# A nanobody against a PadR family regulator

The starting design was a nanobody that sat with all three CDR loops against its target, a DNA-binding PadR family transcriptional regulator from Acidobacteriota. All structures and outcomes here are computed predictions, untested by experiment.

Target sequence: MSDEVKLSHTAAMILQAVNIGYLYGFSVMELTGLPSGTVYPALRRLERDGLIRSQWEKQSLADEELRPPRKYYKLTRTGERAIVVVLKRYPLLAKLTPASEESLSKELPA

Starting nanobody, numbered sequentially rather than by an antibody scheme: QVQLVESGGGLVQPGGSLRLSCVDSRSLSWLYVSNWYRQAPGKERELVAALSTNDDATYADSVKGRFTISRDNAKNTVYLQMRDLKPEDTAVYYCNLSFRNYPGSGPWGQGTQVTVSS

Predicted structure:
Amino acid sequence: MSDEVKLSHTAAMILQAVNIGYLYGFSVMELTGLPSGTVYPALRRLERDGLIRSQWEKQSLADEELRPPRKYYKLTRTGERAIVVVLKRYPLLAKLTPASEESLSKELPA
Amino acid sequence: QVQLVESGGGLVQPGGSLRLSCVDSRSLSWLYVSNWYRQAPGKERELVAALSTNDDATYADSVKGRFTISRDNAKNTVYLQMRDLKPEDTAVYYCNLSFRNYPGSGPWGQGTQVTVSS
Repeated sequence: MSDEVKLSHTAAMILQAVNIGYLYGFSVMELTGLPSGTVYPALRRLERDGLIRSQWEKQSLADEELRPPRKYYKLTRTGERAIVVVLKRYPLLAKLTPASEESLSKELPA
Repeated sequence: QVQLVESGGGLVQPGGSLRLSCVDSRSLSWLYVSNWYRQAPGKERELVAALSTNDDATYADSVKGRFTISRDNAKNTVYLQMRDLKPEDTAVYYCNLSFRNYPGSGPWGQGTQVTVSS
């Protein structure tokens, strides 16, 4: 069960985006070029299937930034194992630019 | 910007205990690997403890069984509980957040001094 991952190319791309540091829906959209109507349902399915887990940021942080709270995502252990399979099947996904130290600052928004 | 502030260091006798704290001003440390490093005078910075994004802890051999890394997400704080301290634990201790698979990639605190001497 956990050794075989049945992910569409779209779901695989979104899982890889999270793996390389794009941790909320809008940043995944910017990396992948996919619309919200594709990205958010895929994130929901990935979470239902146990490959990622989400949590809302604290309201106080969003208030300091004068914006609605973001929902952040990270890989579960199952998701980490799935990435190995994803990158074997879709090796070009390894070429996506990972989040950097500066991107870490952007991911923890000002 | 992410700002990390360490505290809890000080002077302690051998066999003593200290609890280091690292407060993450942005409250998002739960998304990243949380790391404690240390640097003794004349030595290179070394990883002491890491807490994965899935809460798996790893430790340098020199501190296993004596140090415990943990996270309190409600307080936005990563801890290093140090017990049975030895003179060789004397160092500046640094908190660091990193992306998975990119050690040392994220922000660092300014460090807190731990001195173990009789």

CDR1 lay across the target's L23 and a strand carrying Y72 and K74, reaching as far as E65. CDR2 met the stretch from K74 to E80, where the nanobody's D56 formed a salt bridge with R77. CDR3 touched the target near N19, at E80 and from P98 to L104. Each new design was made from the best design so far and compared with it.

## Anchor points in the three loops

The first design carried L31D, replacing a CDR1 leucine that rested against the target's L23 and Y72. Predicted binding was much weaker, and the nanobody could no longer be placed with confidence. Aspartate gives up water reluctantly, and these hydrophobic neighbors probably offered little in return.

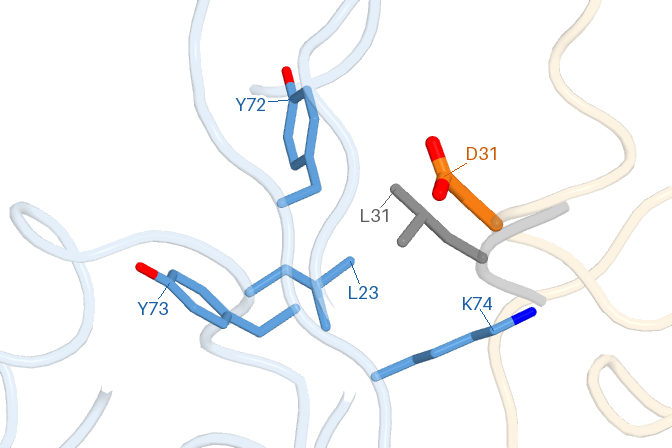
L31D near the target's L23 and Y72, with the old side chain in gray, the new one in orange and target residues in blue. Throughout, dashed lines are the polar contacts of just the one model drawn; the discussion ignores those that don't recur across predictions.

In CDR3, R100L removed an arginine that formed a hydrogen bond with the target's N19 and a salt bridge with E80. This weakened predicted binding and left the complex's arrangement uncertain. Leucine can make neither interaction, which likely explains the loss.

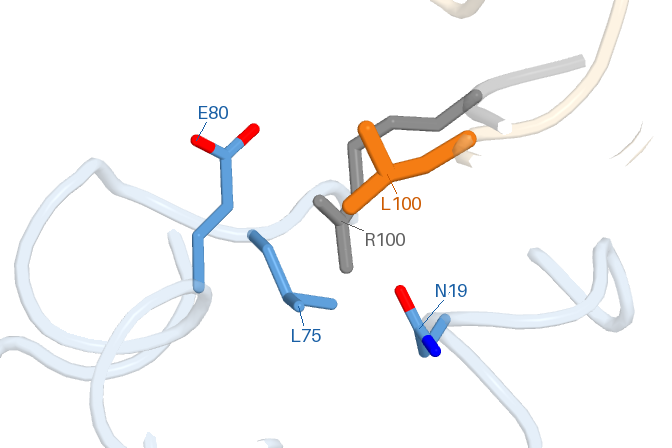
R100L with the target's N19, L75 and E80.

N54R changed a CDR2 asparagine that lay against the target's T76 and R77 and hydrogen-bonded to L75, R77 and E80. The result was far weaker predicted binding, with no reliable binding mode. Although E80 offered an opposite charge, the new arginine may have been repelled by the target's R77.

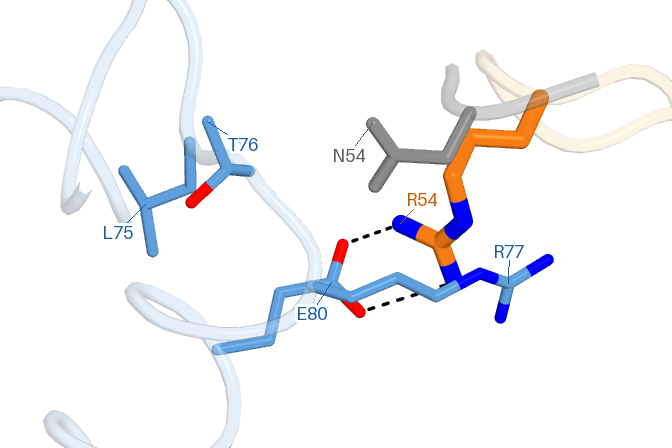
N54R beside the target's L75, T76, R77 and E80.

## The hydrophobic surface around the target's L104

Y32F took the hydroxyl off a CDR1 tyrosine that touched the target's L23, L104 and L108. Predicted binding stayed about the same, and tyrosine was retained. Phenylalanine kept only the L108 contact, suggesting that neither the hydroxyl nor the ring's other contacts added much.

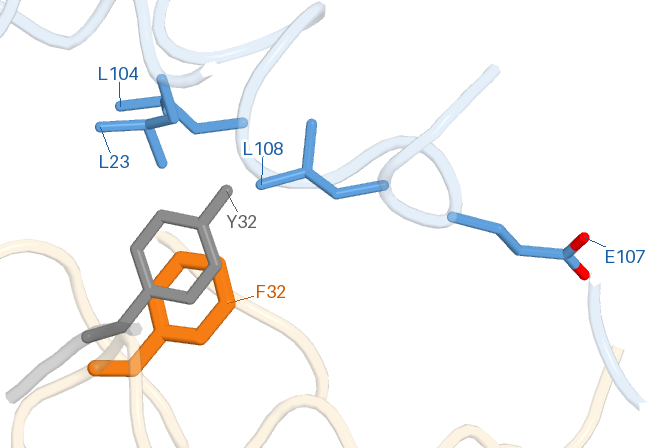
Y32F among the target's L23, L104 and L108.

G106V added a side chain in CDR3 where glycine had only grazed the target's E101 and L104. It made little difference to predicted binding and was not kept. Valine reached the target's L108 and P109, but the nanobody moved, drawing its Y32 away from L23 and L104 and its F99 toward N19, I20 and L23. The gains and losses may have canceled.

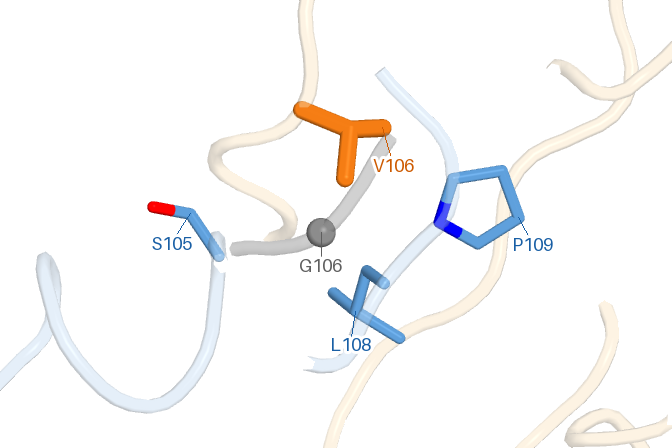
G106V near the target's S105, L108 and P109, with the old binder overlaid on the new pose.

## The CDR2 contact and the CDR3 tip

N54F put an aromatic ring in place of the asparagine that hydrogen-bonded to the target's L75, R77 and E80. Predicted binding was essentially unchanged, so asparagine stayed. Phenylalanine lay against those residues and T76, apparently making up in nonpolar contact what it lost in hydrogen bonds.

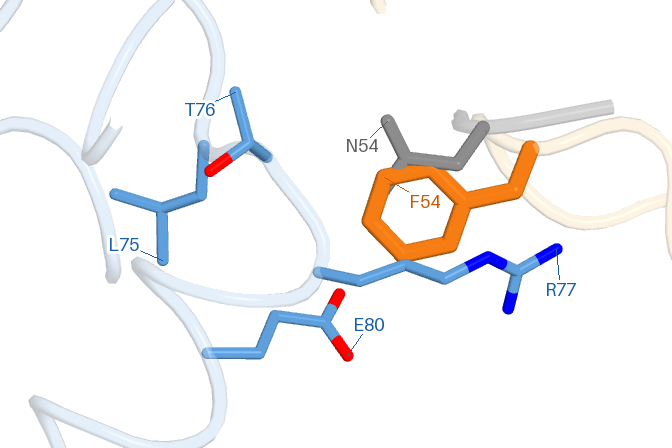
N54F with the target's L75, T76, R77 and E80.

At the CDR3 tip, Y102W enlarged a residue whose only partner was the target's P98. Predicted binding held level, and the mutation was left behind. Tryptophan touched the target's I20 as well as P98, but extra ring surface seemed to be worth little here.

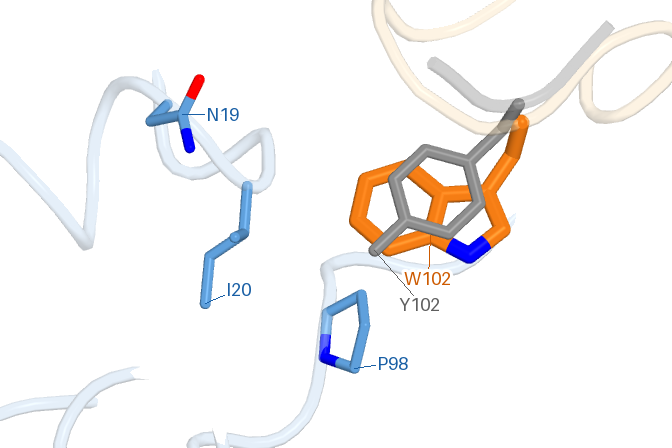
Y102W near the target's N19, I20 and P98.

N101G/Y102R changed both the tyrosine resting on the target's P98 and its neighbor, an asparagine with no lasting target contact. Predicted binding was stronger, making this the best design so far. Arginine donated a hydrogen bond to the backbone of the target's A99, and the nanobody settled into a different position. Glycine made no steady contact but may have let the loop bend more easily. The two contributions could not be separated.

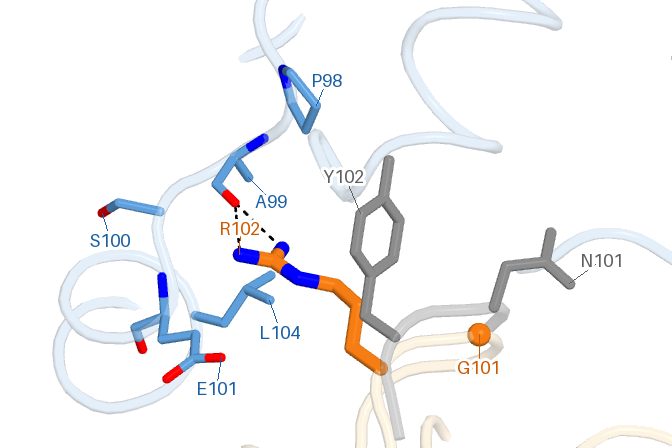
N101G/Y102R alongside the target's P98, A99, S100, E101 and L104.

With that pair in place came N54L. The asparagine now lay against the target's T76 and R77 and hydrogen-bonded to R53, R77 and E80. Leucine strengthened predicted binding and was carried forward. It nestled against T76, R77 and E80, while the nanobody's L28 gained contact with the target's Y72. A compact nonpolar side chain may suit the carbon-rich parts of these polar residues, without asparagine's cost of shedding water.

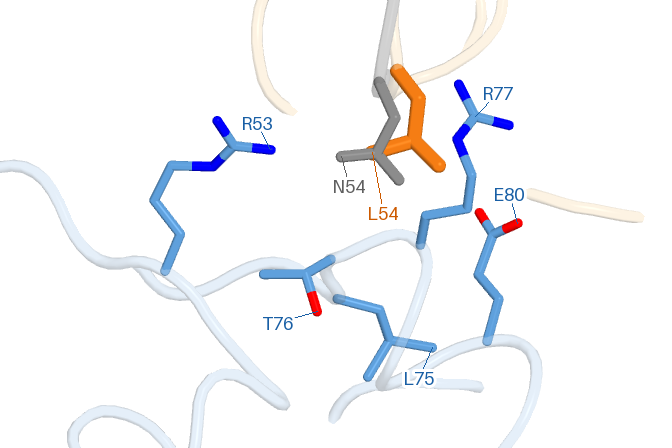
N54L among the target's R53, L75, T76, R77 and E80.

## The target's backbone at I20 and A99

Y32H/R102L altered two loops. In the best design so far, Y32 touched the target's L23 and L104, while R102 lay against P98 and hydrogen-bonded to the backbone of both I20 and A99. Together the mutations made predicted binding much weaker. Histidine kept only L104, and leucine touched I20 and P98 without hydrogen bonds. Losing those bonds was a plausible cause, though histidine may have contributed.

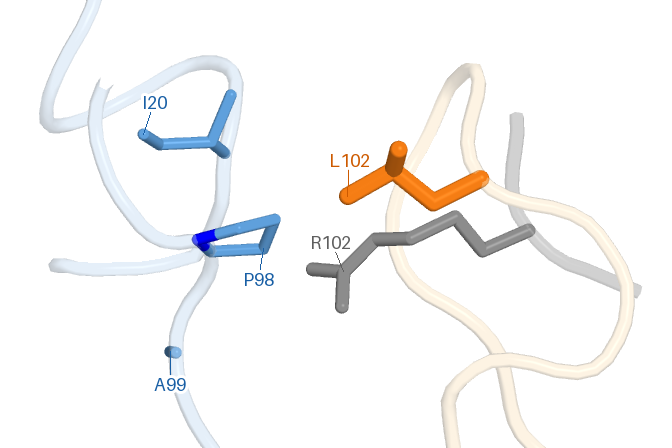
R102L, from the Y32H/R102L design, with the target's I20, P98 and A99.

R102A changed only that arginine, with its bonds to the target's I20 and A99. Predicted binding again became far weaker. Alanine still touched P98, but the nanobody shifted and its W30 lost a backbone hydrogen bond to the target's K74. This suggested that arginine helped hold the whole nanobody in position, and that G101 was not enough without it.

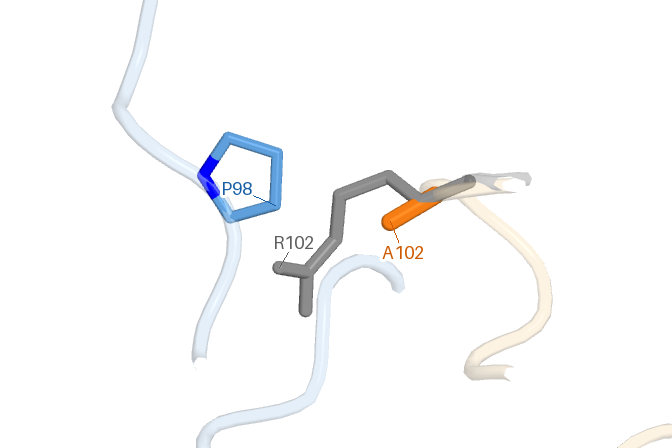
R102A beside the target's P98, with the old binder overlaid on the new pose.

L31D/R102F replaced the leucine on the target's L23 and Y72 along with the arginine bonded to I20 and A99. Much weaker predicted binding followed, with no trustworthy placement of the nanobody. L31D had done the same alone, so this design said little about phenylalanine at 102.

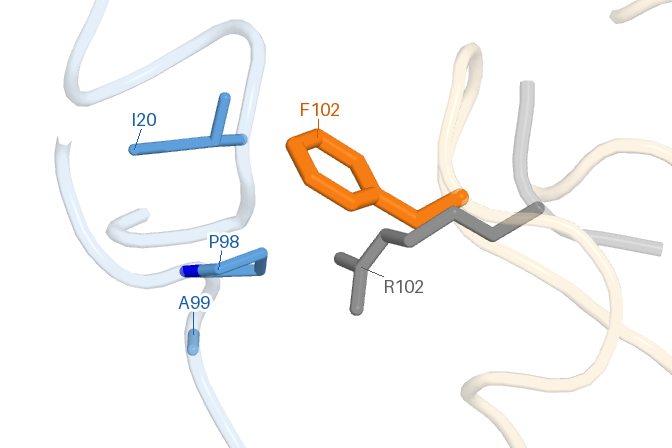
R102F, from the L31D/R102F design, near the target's I20, P98 and A99.

## CDR2 along the target's T76 to E80

L54Y exchanged the leucine lying against the target's T76, R77 and E80 for tyrosine. Predicted binding came out weaker. Tyrosine kept those contacts and added hydrogen bonds to E80 and the backbone of L75 and T76, but the nanobody's L31 and Y32 both lost touch with the target's L23. Accommodating the tyrosine may have cost more in CDR1 than the new bonds returned.

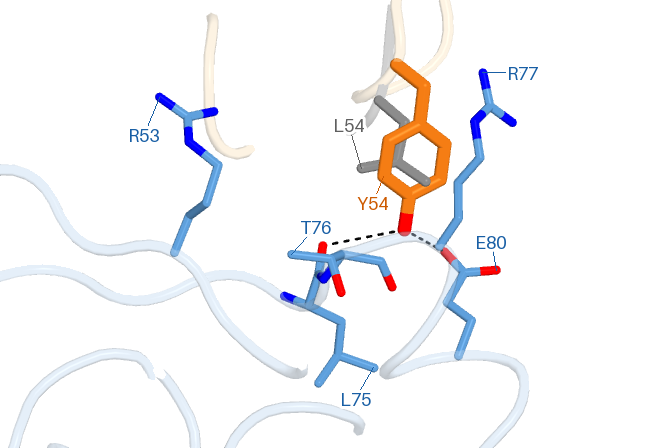
L54Y with the target's R53, L75, T76, R77 and E80.

## CDR1 and the target's Y72 strand

Y32L substituted a smaller side chain for the tyrosine touching the target's L23 and L104. Predicted binding grew stronger, and this became the best design so far. Leucine itself only brushed those two residues, but the nanobody's L28 now reached L104, and its F99 and P107 met the target's E101. Removing the ring perhaps let the neighbors settle better, which would fit the lack of gain from phenylalanine.

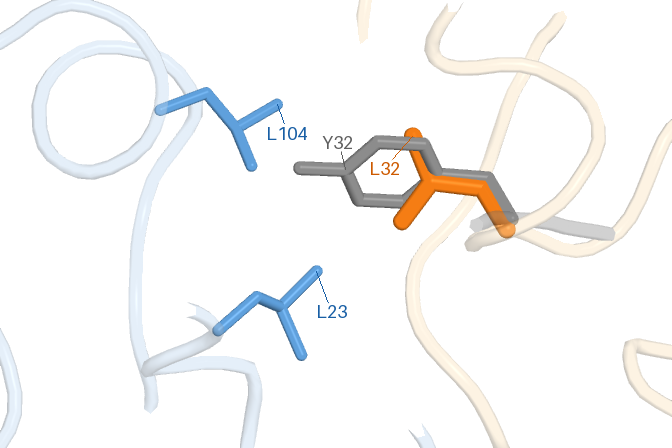
Y32L beside the target's L23 and L104.

L28V/L32K shortened a leucine that touched the target's Y72 and L104 and put a charge at the position skimming L23 and L104. The pair left predicted binding far weaker. Lysine formed a salt bridge with the target's E101, while valine had no consistent partner. Lost hydrophobic contact, a charge among leucines, or both could have outweighed the new bridge.

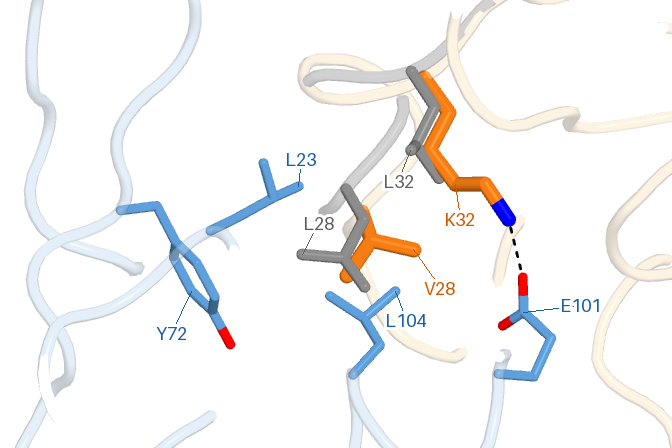
L28V/L32K among the target's L23, Y72, E101 and L104.

W30L replaced a tryptophan that spread over the target's Q55, Y72 and K74 and made a backbone hydrogen bond to K74. With leucine, predicted binding was much weaker. The backbone bond survived, but the side-chain contacts vanished and the nanobody's L28 lost Y72. Leucine was probably too small to cover the surface that the broad indole ring had spanned.

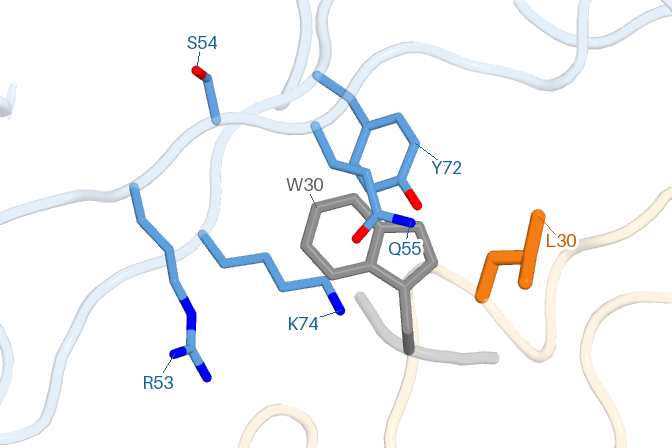
W30L with the target's R53, S54, Q55, Y72 and K74.

R26L/R102K changed two arginines. R26 formed a salt bridge with the target's E65 and a hydrogen bond with Y72, while sitting near the like charges of R67 and R70. R102 held the target's backbone at I20 and A99. Predicted binding was weaker for the combination. Leucine escaped the like charges but touched only the target's L61, and lysine merely skimmed P98 and A99. Lysine's single amino group may be unable to bridge backbone carbonyls as arginine can, though either mutation could have caused the decline.

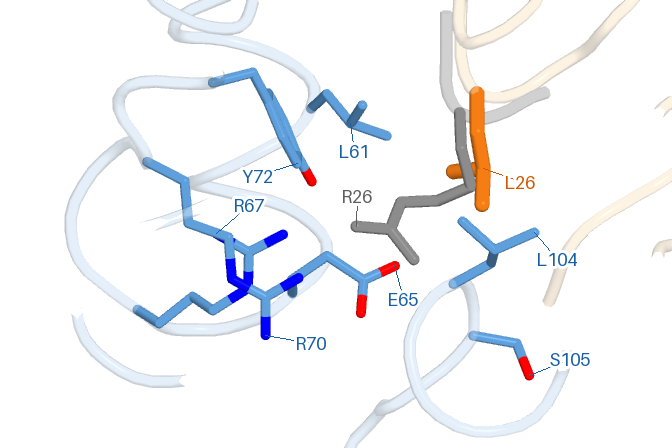
R26L, from the R26L/R102K design, near the target's L61, E65, R67, R70 and Y72.

## The interface as a whole

The best design overall carried Y32L/N54L/N101G/Y102R. Its predicted binding was far stronger than that of the starting nanobody, and its interface was modelled with confidence.

Final sequence: QVQLVESGGGLVQPGGSLRLSCVDSRSLSWLLVSNWYRQAPGKERELVAALSTLDDATYADSVKGRFTISRDNAKNTVYLQMRDLKPEDTAVYYCNLSFRGRPGSGPWGQGTQVTVSS

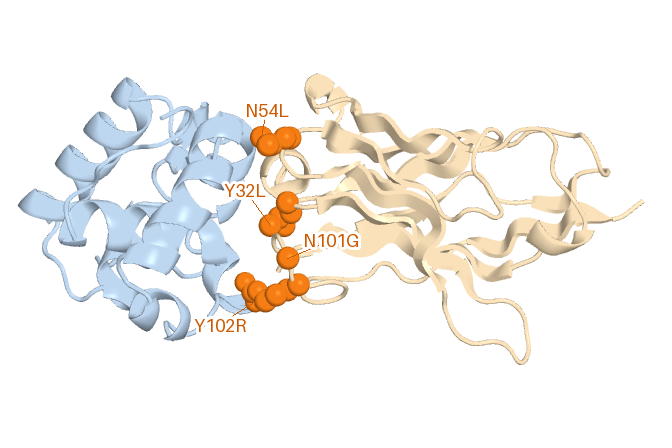
The final complex, with the target in pale blue, the nanobody in pale orange and side chains that differ from the start as orange spheres.

Against this target, the predictions favor a hydrophobic CDR1: a broad aromatic at 30 over the target's Q55, Y72 and K74, leucine at 31 against L23 and Y72, and leucine rather than a ring at 32. In CDR2 they favor a compact nonpolar residue at 54, along the target's T76, R77 and E80. In CDR3 they favor arginine at 100 for the target's N19 and E80, and arginine at 102 for the backbone of I20 and A99, modelled alongside glycine at 101.

The nanobody's R26 and L28 also look worth keeping, although they were only changed in pairs. Its D56 and F99 contacted the target in both the starting and final designs but were never varied.

The predictions argue against aspartate at 31, arginine or tyrosine at 54, shrinking W30, and trading either of the arginines at 100 and 102 for a nonpolar residue. They also caution against choosing a side chain for its own contacts alone, since an added hydrogen bond or salt bridge could accompany weaker predicted binding when hydrophobic contacts slipped elsewhere.